# Side-chain replacements in an antibody against an Aha1-like domain

The starting design was an antibody Fv, with a heavy chain (HC) and a light chain (LC), modelled against an Activator of Hsp90 ATPase homologue 1/2-like C-terminal domain-containing protein from unclassified Gemmatimonadota.

Target sequence: MSTRAESDVLVVRRLLPVPRQRVFAAWLDPESLARWMCPGQMTRATAEVDARVGGKFLIVMHHGDLSHEHRGEYLVIEPPSLLSFTWISAATDHQPTVVTVELQERGGGTELTLTHQRLPRARIGAHRSGWTDIVRKLEVELTASK

Starting design: VH: QVQLVQSGAEVKKPGSSVKVSCKASGGSVNNFAISWVRQAPGQGLEWMGWIRPLRGWINYAQKFQGRVIITADESSNTAYMELNSLKSEDTAVYYCAKGLRITSGGVTVNLYGIFDIWGQGTMVTVSS VL: DIVLTQTPLSLPVSLGDQASISCRSSQSLLYGIGNTYLHWYLQKPGQSPKLLIYKVSNRASGVPDRFSGSGSGTDFTLKISRVEAEDLGVYFCSQNLLTQPATFGAGTKLELK

The predicted pose of the binder on its target:
Amino acid sequence: MSTRAESDVLVVRRLLPVPRQRVFAAWLDPESLARWMCPGQMTRATAEVDARVGGKFLIVMHHGDLSHEHRGEYLVIEPPSLLSFTWISAATDHQPTVVTVELQERGGGTELTLTHQRLPRARIGAHRSGWTDIVRKLEVELTASK
Amino acid sequence: QVQLVQSGAEVKKPGSSVKVSCKASGGSVNNFAISWVRQAPGQGLEWMGWIRPLRGWINYAQKFQGRVIITADESSNTAYMELNSLKSEDTAVYYCAKGLRITSGGVTVNLYGIFDIWGQGTMVTVSS
Amino acid sequence: DIVLTQTPLSLPVSLGDQASISCRSSQSLLYGIGNTYLHWYLQKPGQSPKLLIYKVSNRASGVPDRFSGSGSGTDFTLKISRVEAEDLGVYFCSQNLLTQPATFGAGTKLELK
């Protein structure tokens, strides 16, 4: 039998062709977040951000008339390499979960590692799919702008 | 059209406190962030902190942490700034100011550190 | 804290002149991929400050197009193409780079010769 599937930890990795400083900034900038922080067919987000340790945020992902609120608090802000925050939504059963974003320099680009801890097990698959798509949209955001 | 109207000038003794009011009209104080900025005579502008009343979010400048209390009351549509343990160096005009809201690509964004509407100012004089 | 240095501190002009005011930041105000958090305010005598330009070059509502802002990184300029009497007063640059406390320059007084 395998017990590895019982881990409540999700990991998403992506190599981004931009410096860490730009990747890091996009995670705290409400105008940027509003453009890329929504998965799939959600076409826009709105964001309010108090970008300091202990500061709070609210990100609302919109699909037509439906909206999905995501709120949290910044736990660690260490530019350009480390960001961690709580993540609370209906998709976490309104329980606090923890997202950590680590940025490693890779030949002029960035290796992004997103770790999502304390997710309910039933929610891991949807969040893996969602975060994978969101990080793909982040790459588009960062490479489409000059 | 949002307007911010502040309480009148005050003369205070060192060691006392002052509480300045900032009443909003033409919009709810819950719809934006309110910052407090002061200007000592003949000097520049100094940010003190902000409140986002709908969210219950408050941020104080480190220089004022422990001396300033920023609050808002939705029922009176009024924000307040209280400065304690006054010193002569606190003599200044105190402004409240509204954070800018913009719409970009169909998305509304609150930019808390950009002040598009200011109150008329409240002179606080601290003298021994 | 980020220090903003304005030059000149006093700028005497005649009406109809072009005016140019500089603001230099102690560190880059570029945040992310295109947001630069440098703003300009005008404080007329006896009045509160009024927002003129935000994020380097965006005119606030009701601001005439004779006002323009430019610059990047640490060096920024406010230009007035034809000074009018209503433009006289003190101009402040300001920054609110995310994760930093907001700060203001010391001001540039635009005044008649």

All structures and binding effects here were computed, not measured. Numbering runs sequentially along each chain, and residues without an HC or LC label belong to the target.

CDR-H2 lay against the strand carrying E48 and D50, with HC W57 covering E48, K56, F57 and L58. CDR-H3 reached from R44 to E31, while the LC loops gathered around D29 and E31. Each variant was compared with its parent, the best design so far.

## HC N110V and LC I33D

HC N110 (CDR-H3) grazed E48, and LC I33 (CDR-L1) rested against R22. With these replacements, predicted affinity fell sharply. HC V110 found no steady contact, LC D33 sat beside D29, and LC N35 and LC Y37 lost their hydrogen bonds to D29. Repulsion between the aspartates may have disturbed the loop.

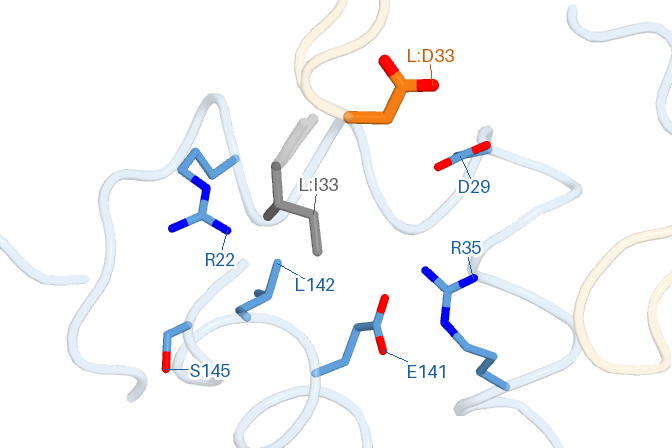
LC I33D with target R22, D29 and R35, showing the old side chain in gray, the new in orange and target residues in blue. In every panel, a dashed line is a polar contact in that particular model; only those that persist from model to model count as bonds in the text.

## HC W50I, HC R55L and LC I33V

In CDR-H2, HC W50 lay against D50, and HC R55 formed a salt bridge with E48 and touched L58; LC I33 met R22. The replacements seemed to strongly disfavor complex formation in the model. The variant could not be placed reliably, so the loss of an aromatic surface and a positive charge was only a possible cause.

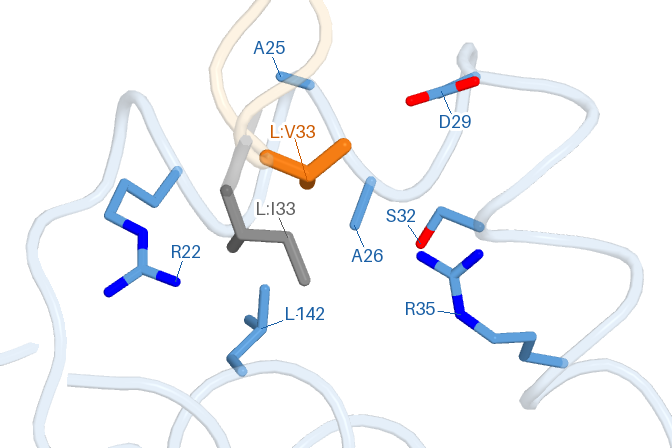
LC I33V with target R22, D29 and S32.

## HC R52G, LC I33V and LC Y37L

HC R52 (CDR-H2) formed a salt bridge with E48, LC I33 touched R22, and LC Y37 (CDR-L1) hydrogen-bonded to D29. Once they were replaced, the predicted interaction weakened greatly. The binding geometry was uncertain, but neither glycine nor leucine could supply those polar side-chain bonds.

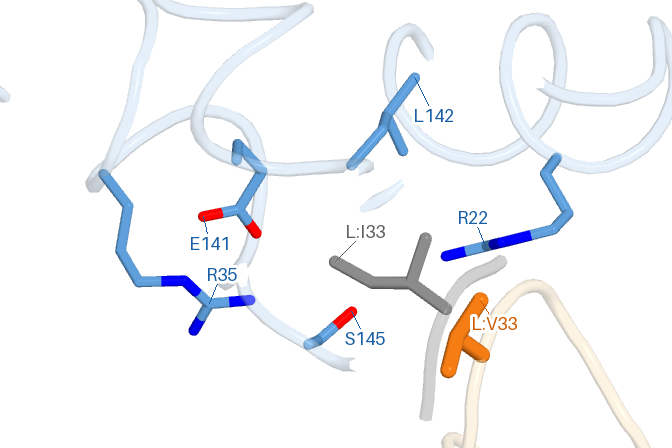
LC I33V with target R22, R35 and L142.

## HC R52Q and HC Y112F

Both old residues engaged E48, HC R52 by a salt bridge and HC Y112 (CDR-H3) by a hydrogen bond. Predicted binding trailed far behind the parent's. HC Q52 had no steady partner, and HC F112 only brushed V49 and D50. Removing both a charge and a hydroxyl probably left E48 poorly satisfied.

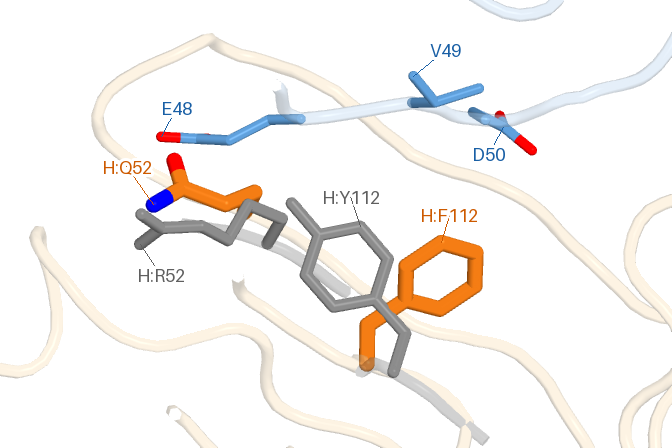
HC Y112F and HC R52Q with target E48, V49 and D50.

## HC T108N and LC I33E

HC T108 (CDR-H3) skimmed T46, and LC I33 leaned on R22. This form was predicted to perform on a par with the parent, and was not kept. HC N108 remained peripheral. LC E33, longer than aspartate, formed salt bridges with R22 and K146, perhaps offsetting the lost hydrogen bond between LC Y37 and D29.

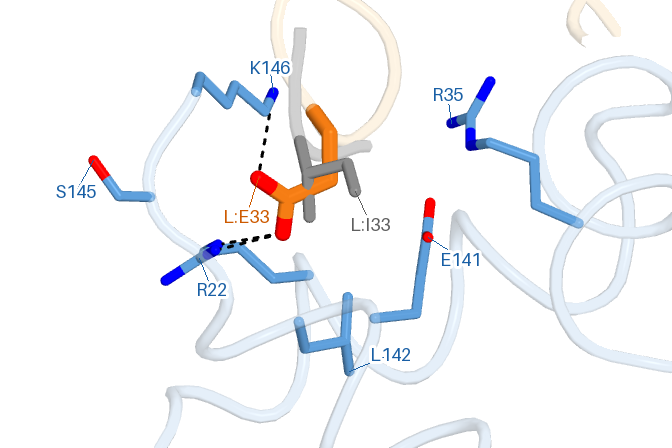
LC I33E with target R22, L142 and K146.

## HC R52M and LC Y31I

HC R52 paired with E48, while LC Y31 (CDR-L1) covered A25, L28 and D29. With the replacements in place, computed affinity dropped steeply. HC M52 hardly reached E48, and LC I31 no longer met L28. Methionine offers length without charge, so the missing salt bridge was a likely contributor.

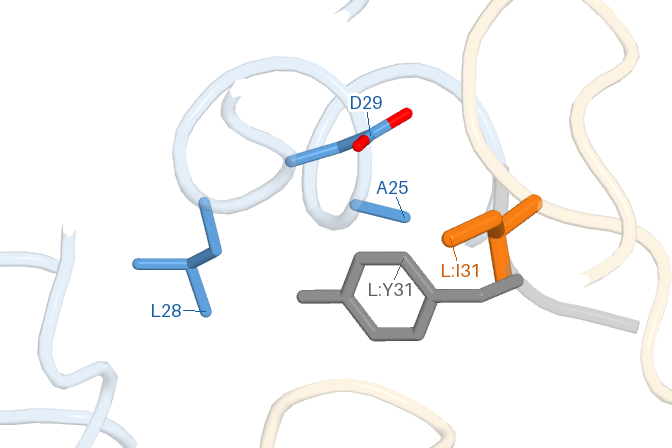
LC Y31I with target A25, L28 and D29.

## HC R55I, HC N59I and LC L98V

HC R55 contacted E48 and L58, HC N59 (CDR-H2) lay against target R52, and LC L98 (CDR-L3) touched D29. The replacements were predicted to disfavor the complex heavily. No dependable arrangement emerged, although hydrophobic side chains would be expected to suit the charged surface facing CDR-H2 poorly.

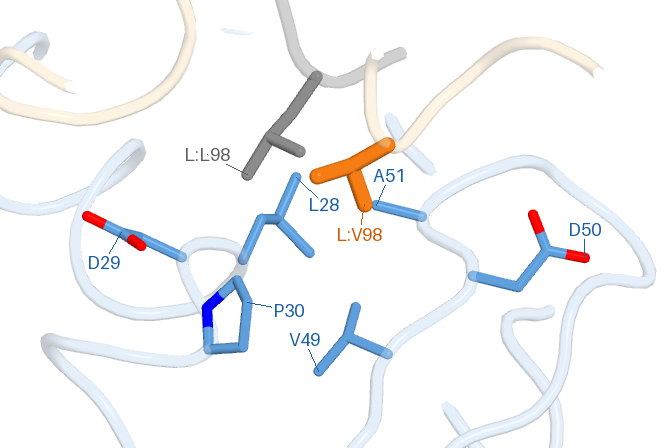
LC L98V with target L28, D29 and P30.

## LC Y37R and LC K55Y

LC Y37 hydrogen-bonded to D29, and LC K55 (CDR-L2) formed a salt bridge with E31. After replacement, the predicted interaction persisted essentially unaltered, and the parent was retained. LC R37 made a salt bridge with D29, while LC Y55 hydrogen-bonded to E31. The two positions had apparently traded roles, leaving each acid a partner.

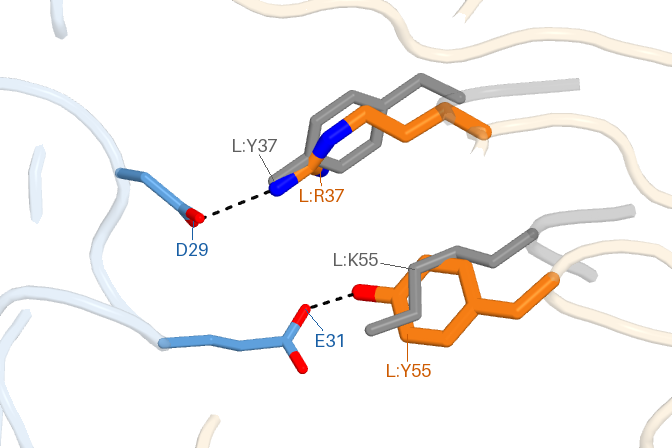
LC Y37R and LC K55Y with target D29 and E31.

## HC N59D, HC G106D and LC I33K

HC N59 touched target R52, HC G106 (CDR-H3) grazed R44, and LC I33 met R22. Modelled binding fell well short of the parent's. HC D59 and HC D106 formed salt bridges with target R52 and R44, respectively, and LC K33 bonded to the backbone of E141 and A144. However, HC D59 also sat near D50, and that repulsion may have outweighed the gains.

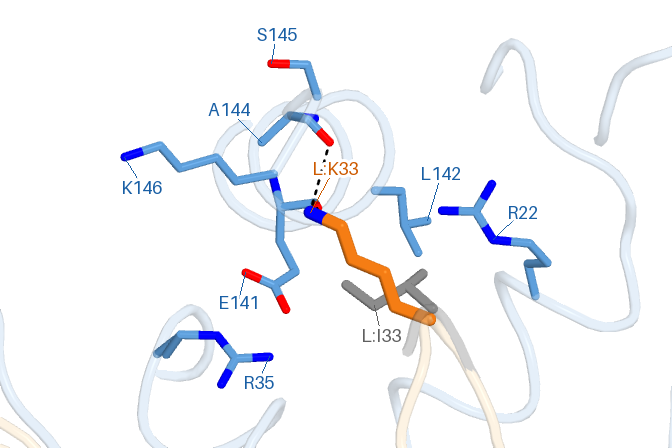
LC I33K with target R22, E141 and A144.

## LC L97S and LC L98P

In CDR-L3, LC L97 had no steady target contact and LC L98 touched D29. This form was predicted to outperform the parent, and became the new parent. LC S97 stayed clear of the target and LC P98 still met D29. Elsewhere, HC N59 gained a hydrogen bond to D50, and the LC I33 backbone one to S32. Proline may have stiffened the loop favorably, but the replacements were not tested separately.

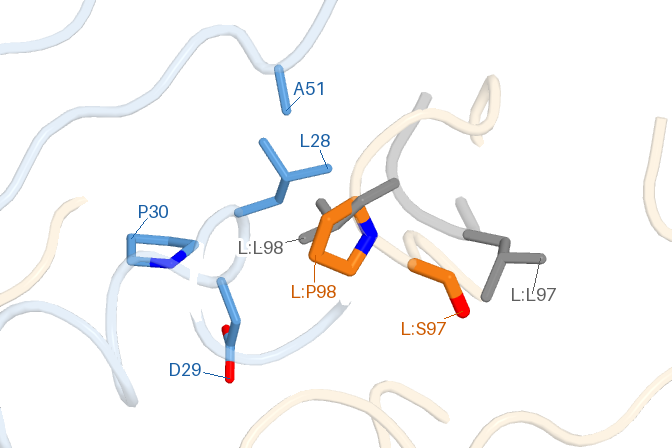
LC L98P and LC L97S with target L28, D29 and P30.

## HC V107A and LC P98L

In the new parent, HC V107 (CDR-H3) rested on A34 and LC P98 on D29. With these replacements, predicted affinity fell. LC L98 reached L28 as well as D29, but HC A107 only skimmed A45 and T46, and HC G106 and HC T108 lost backbone hydrogen bonds to A45. Either loop might have loosened.

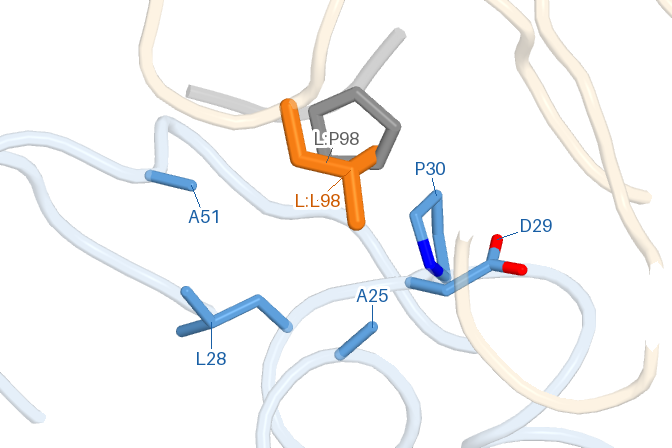
LC P98L with target L28, D29 and P30.

## HC R55H and LC P98L

HC R55 touched L58 and paired with E48, while LC P98 met D29. The replacements appeared to disfavor the modelled complex. HC H55 offered E48 a hydrogen bond in place of the salt bridge, and LC L98 again added contact with L28. Histidine, shorter and mostly neutral, was probably a poor substitute, though losing proline could also have mattered.

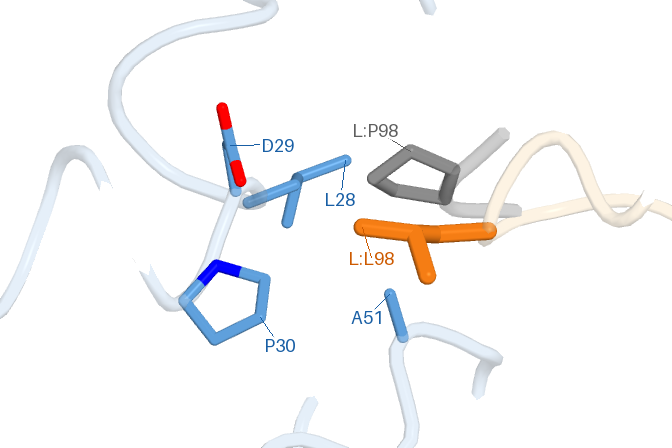
LC P98L with target L28, D29 and A51.

## HC R55N and LC G32S

HC R55 engaged E48 and L58, and LC G32 (CDR-L1) lay loosely near A25, D29 and S32, among others. Once both were replaced, the computed interaction weakened. LC S32 hydrogen-bonded to D29, but HC N55 scarcely reached E48, and LC I33 lost contact with target S32 and R35. The new bond apparently did not repay these losses.

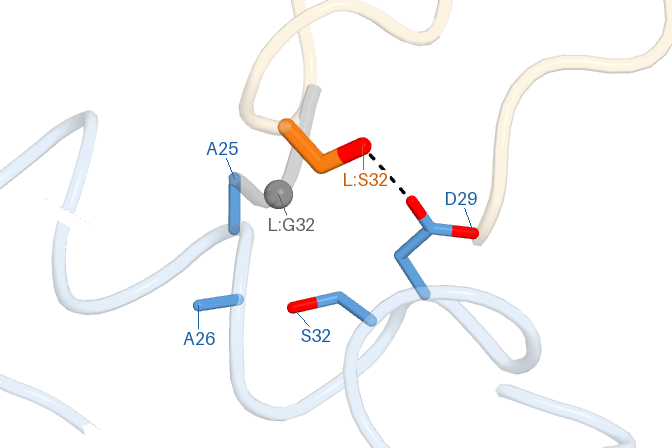
LC G32S with target A25, D29 and S32.

## HC R52W and LC P98T

HC R52 made its salt bridge with E48, and LC P98 lay against D29. Predicted binding lagged far behind the parent's. LC T98 hydrogen-bonded to the L28 backbone, but HC W52 only brushed E48, and HC R55 lost contact with L58. Bulk, it seemed, could not stand in for charge.

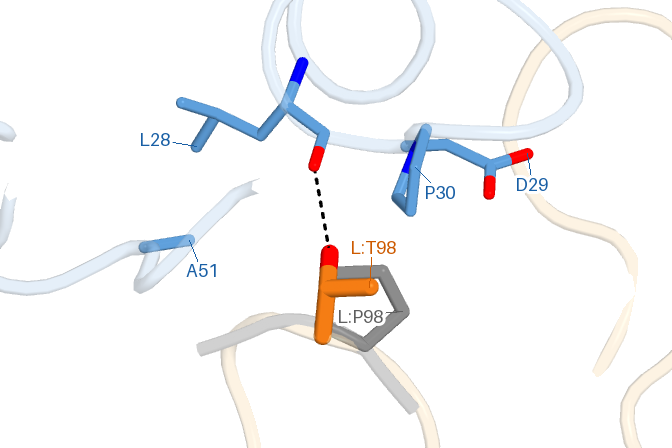
LC P98T with target L28, D29 and P30.

## LC G34E, LC Y37D and LC K55R

LC G34 (CDR-L1) grazed S145, LC Y37 now hydrogen-bonded to both D29 and E31, and LC K55 paired with E31. This form was predicted to perform worse than the parent. LC R55 preserved the salt bridge, LC E34 merely approached K146, and LC D37 made no steady contact. A short acid was probably ill suited to facing two carboxylates.

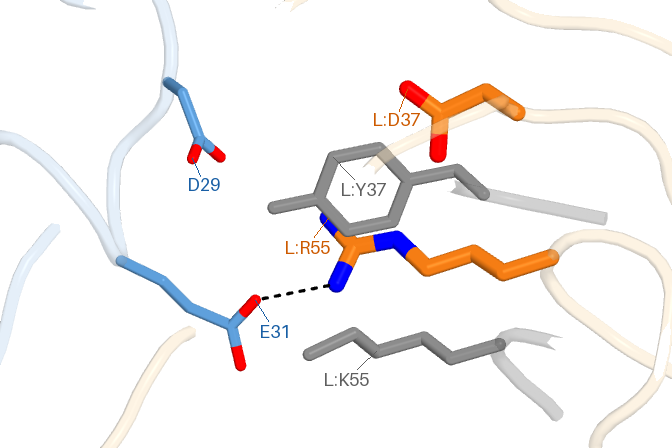
LC K55R and LC Y37D with target D29 and E31.

## HC V109Y and HC L111Y

In CDR-H3, HC V109 rested on P30 and E31, while HC L111 lightly touched P30. With the tyrosines in place, predicted affinity rose, and this variant became the parent. HC Y109 only skimmed A34 and R44, but HC Y111 lay against E31 and hydrogen-bonded to it. That bond was a plausible contributor, although neither replacement was isolated.

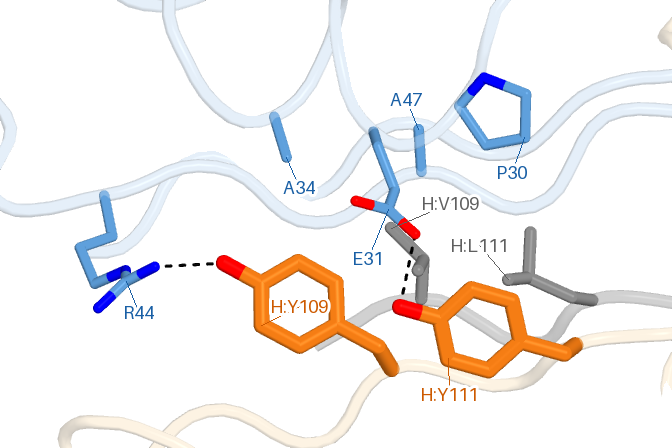
HC V109Y and HC L111Y with target P30, E31, A34 and R44.

## LC Y31F, LC A60F and LC N96S

LC Y31 touched A25 and D29, whereas LC A60 (CDR-L2) and LC N96 (CDR-L3) had no steady target contact. Together, the replacements seemed to favor the modelled complex and were kept. LC F31 reached L28 as well, LC P98 gained P30, and LC T99 gained L28. Nonpolar contact around L28 may have improved, but contacts revealed no role for LC F60 or LC S96, which stayed off the target.

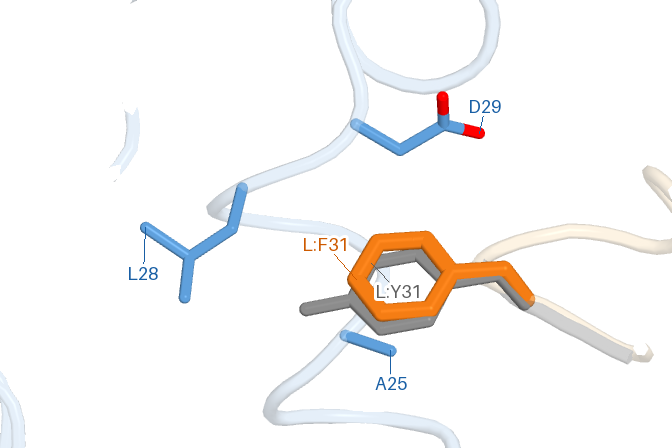
LC Y31F with target A25, L28 and D29.

## The final design

This last variant was the best overall, carrying HC V109Y, HC L111Y, LC Y31F, LC A60F, LC N96S, LC L97S and LC L98P. It was predicted to bind far better than the starting design, with a confidently modelled interface.

Final design: VH: QVQLVQSGAEVKKPGSSVKVSCKASGGSVNNFAISWVRQAPGQGLEWMGWIRPLRGWINYAQKFQGRVIITADESSNTAYMELNSLKSEDTAVYYCAKGLRITSGGVTYNYYGIFDIWGQGTMVTVSS VL: DIVLTQTPLSLPVSLGDQASISCRSSQSLLFGIGNTYLHWYLQKPGQSPKLLIYKVSNRFSGVPDRFSGSGSGTDFTLKISRVEAEDLGVYFCSQSSPTQPATFGAGTKLELK

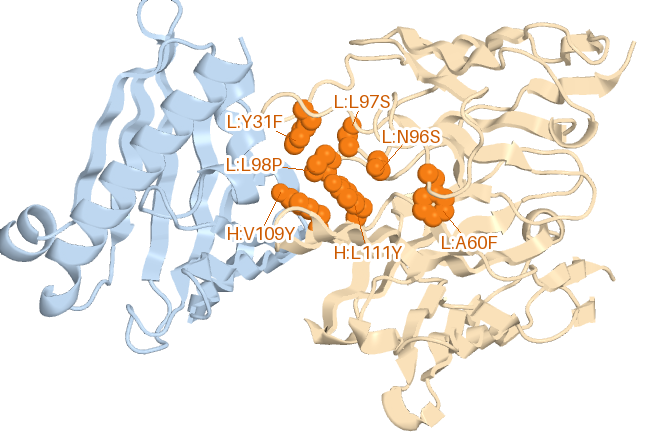
The final complex, with the target in pale blue, the binder in pale orange and side chains that differ from the start as orange spheres.

## What the target wants from a binder

The predictions favored positive charges and hydrogen-bond donors facing the target's acids. E48 was held by HC R52, HC R55 and HC Y112, and D50 by HC N59. D29 and E31 were served by LC N35, LC Y37, LC K55 and HC Y111, where exchanging the charged and hydroxyl partners at LC 37 and LC 55 was tolerated.

Around these bonds, the favored design placed aromatic rings: HC W50 on D50, HC W57 across E48, V49 and K56 to L58, and LC F31 on A25 and L28. Proline at LC 98, alongside serine at LC 97, suited the surface at D29 and P30.

Because replacements always came in groups, individual effects remained inferences. Still, the predictions argued against removing either CDR-H2 arginine, especially HC R52, and against aspartate at LC 33, LC 37 or HC 59, where it would face the target's own acids.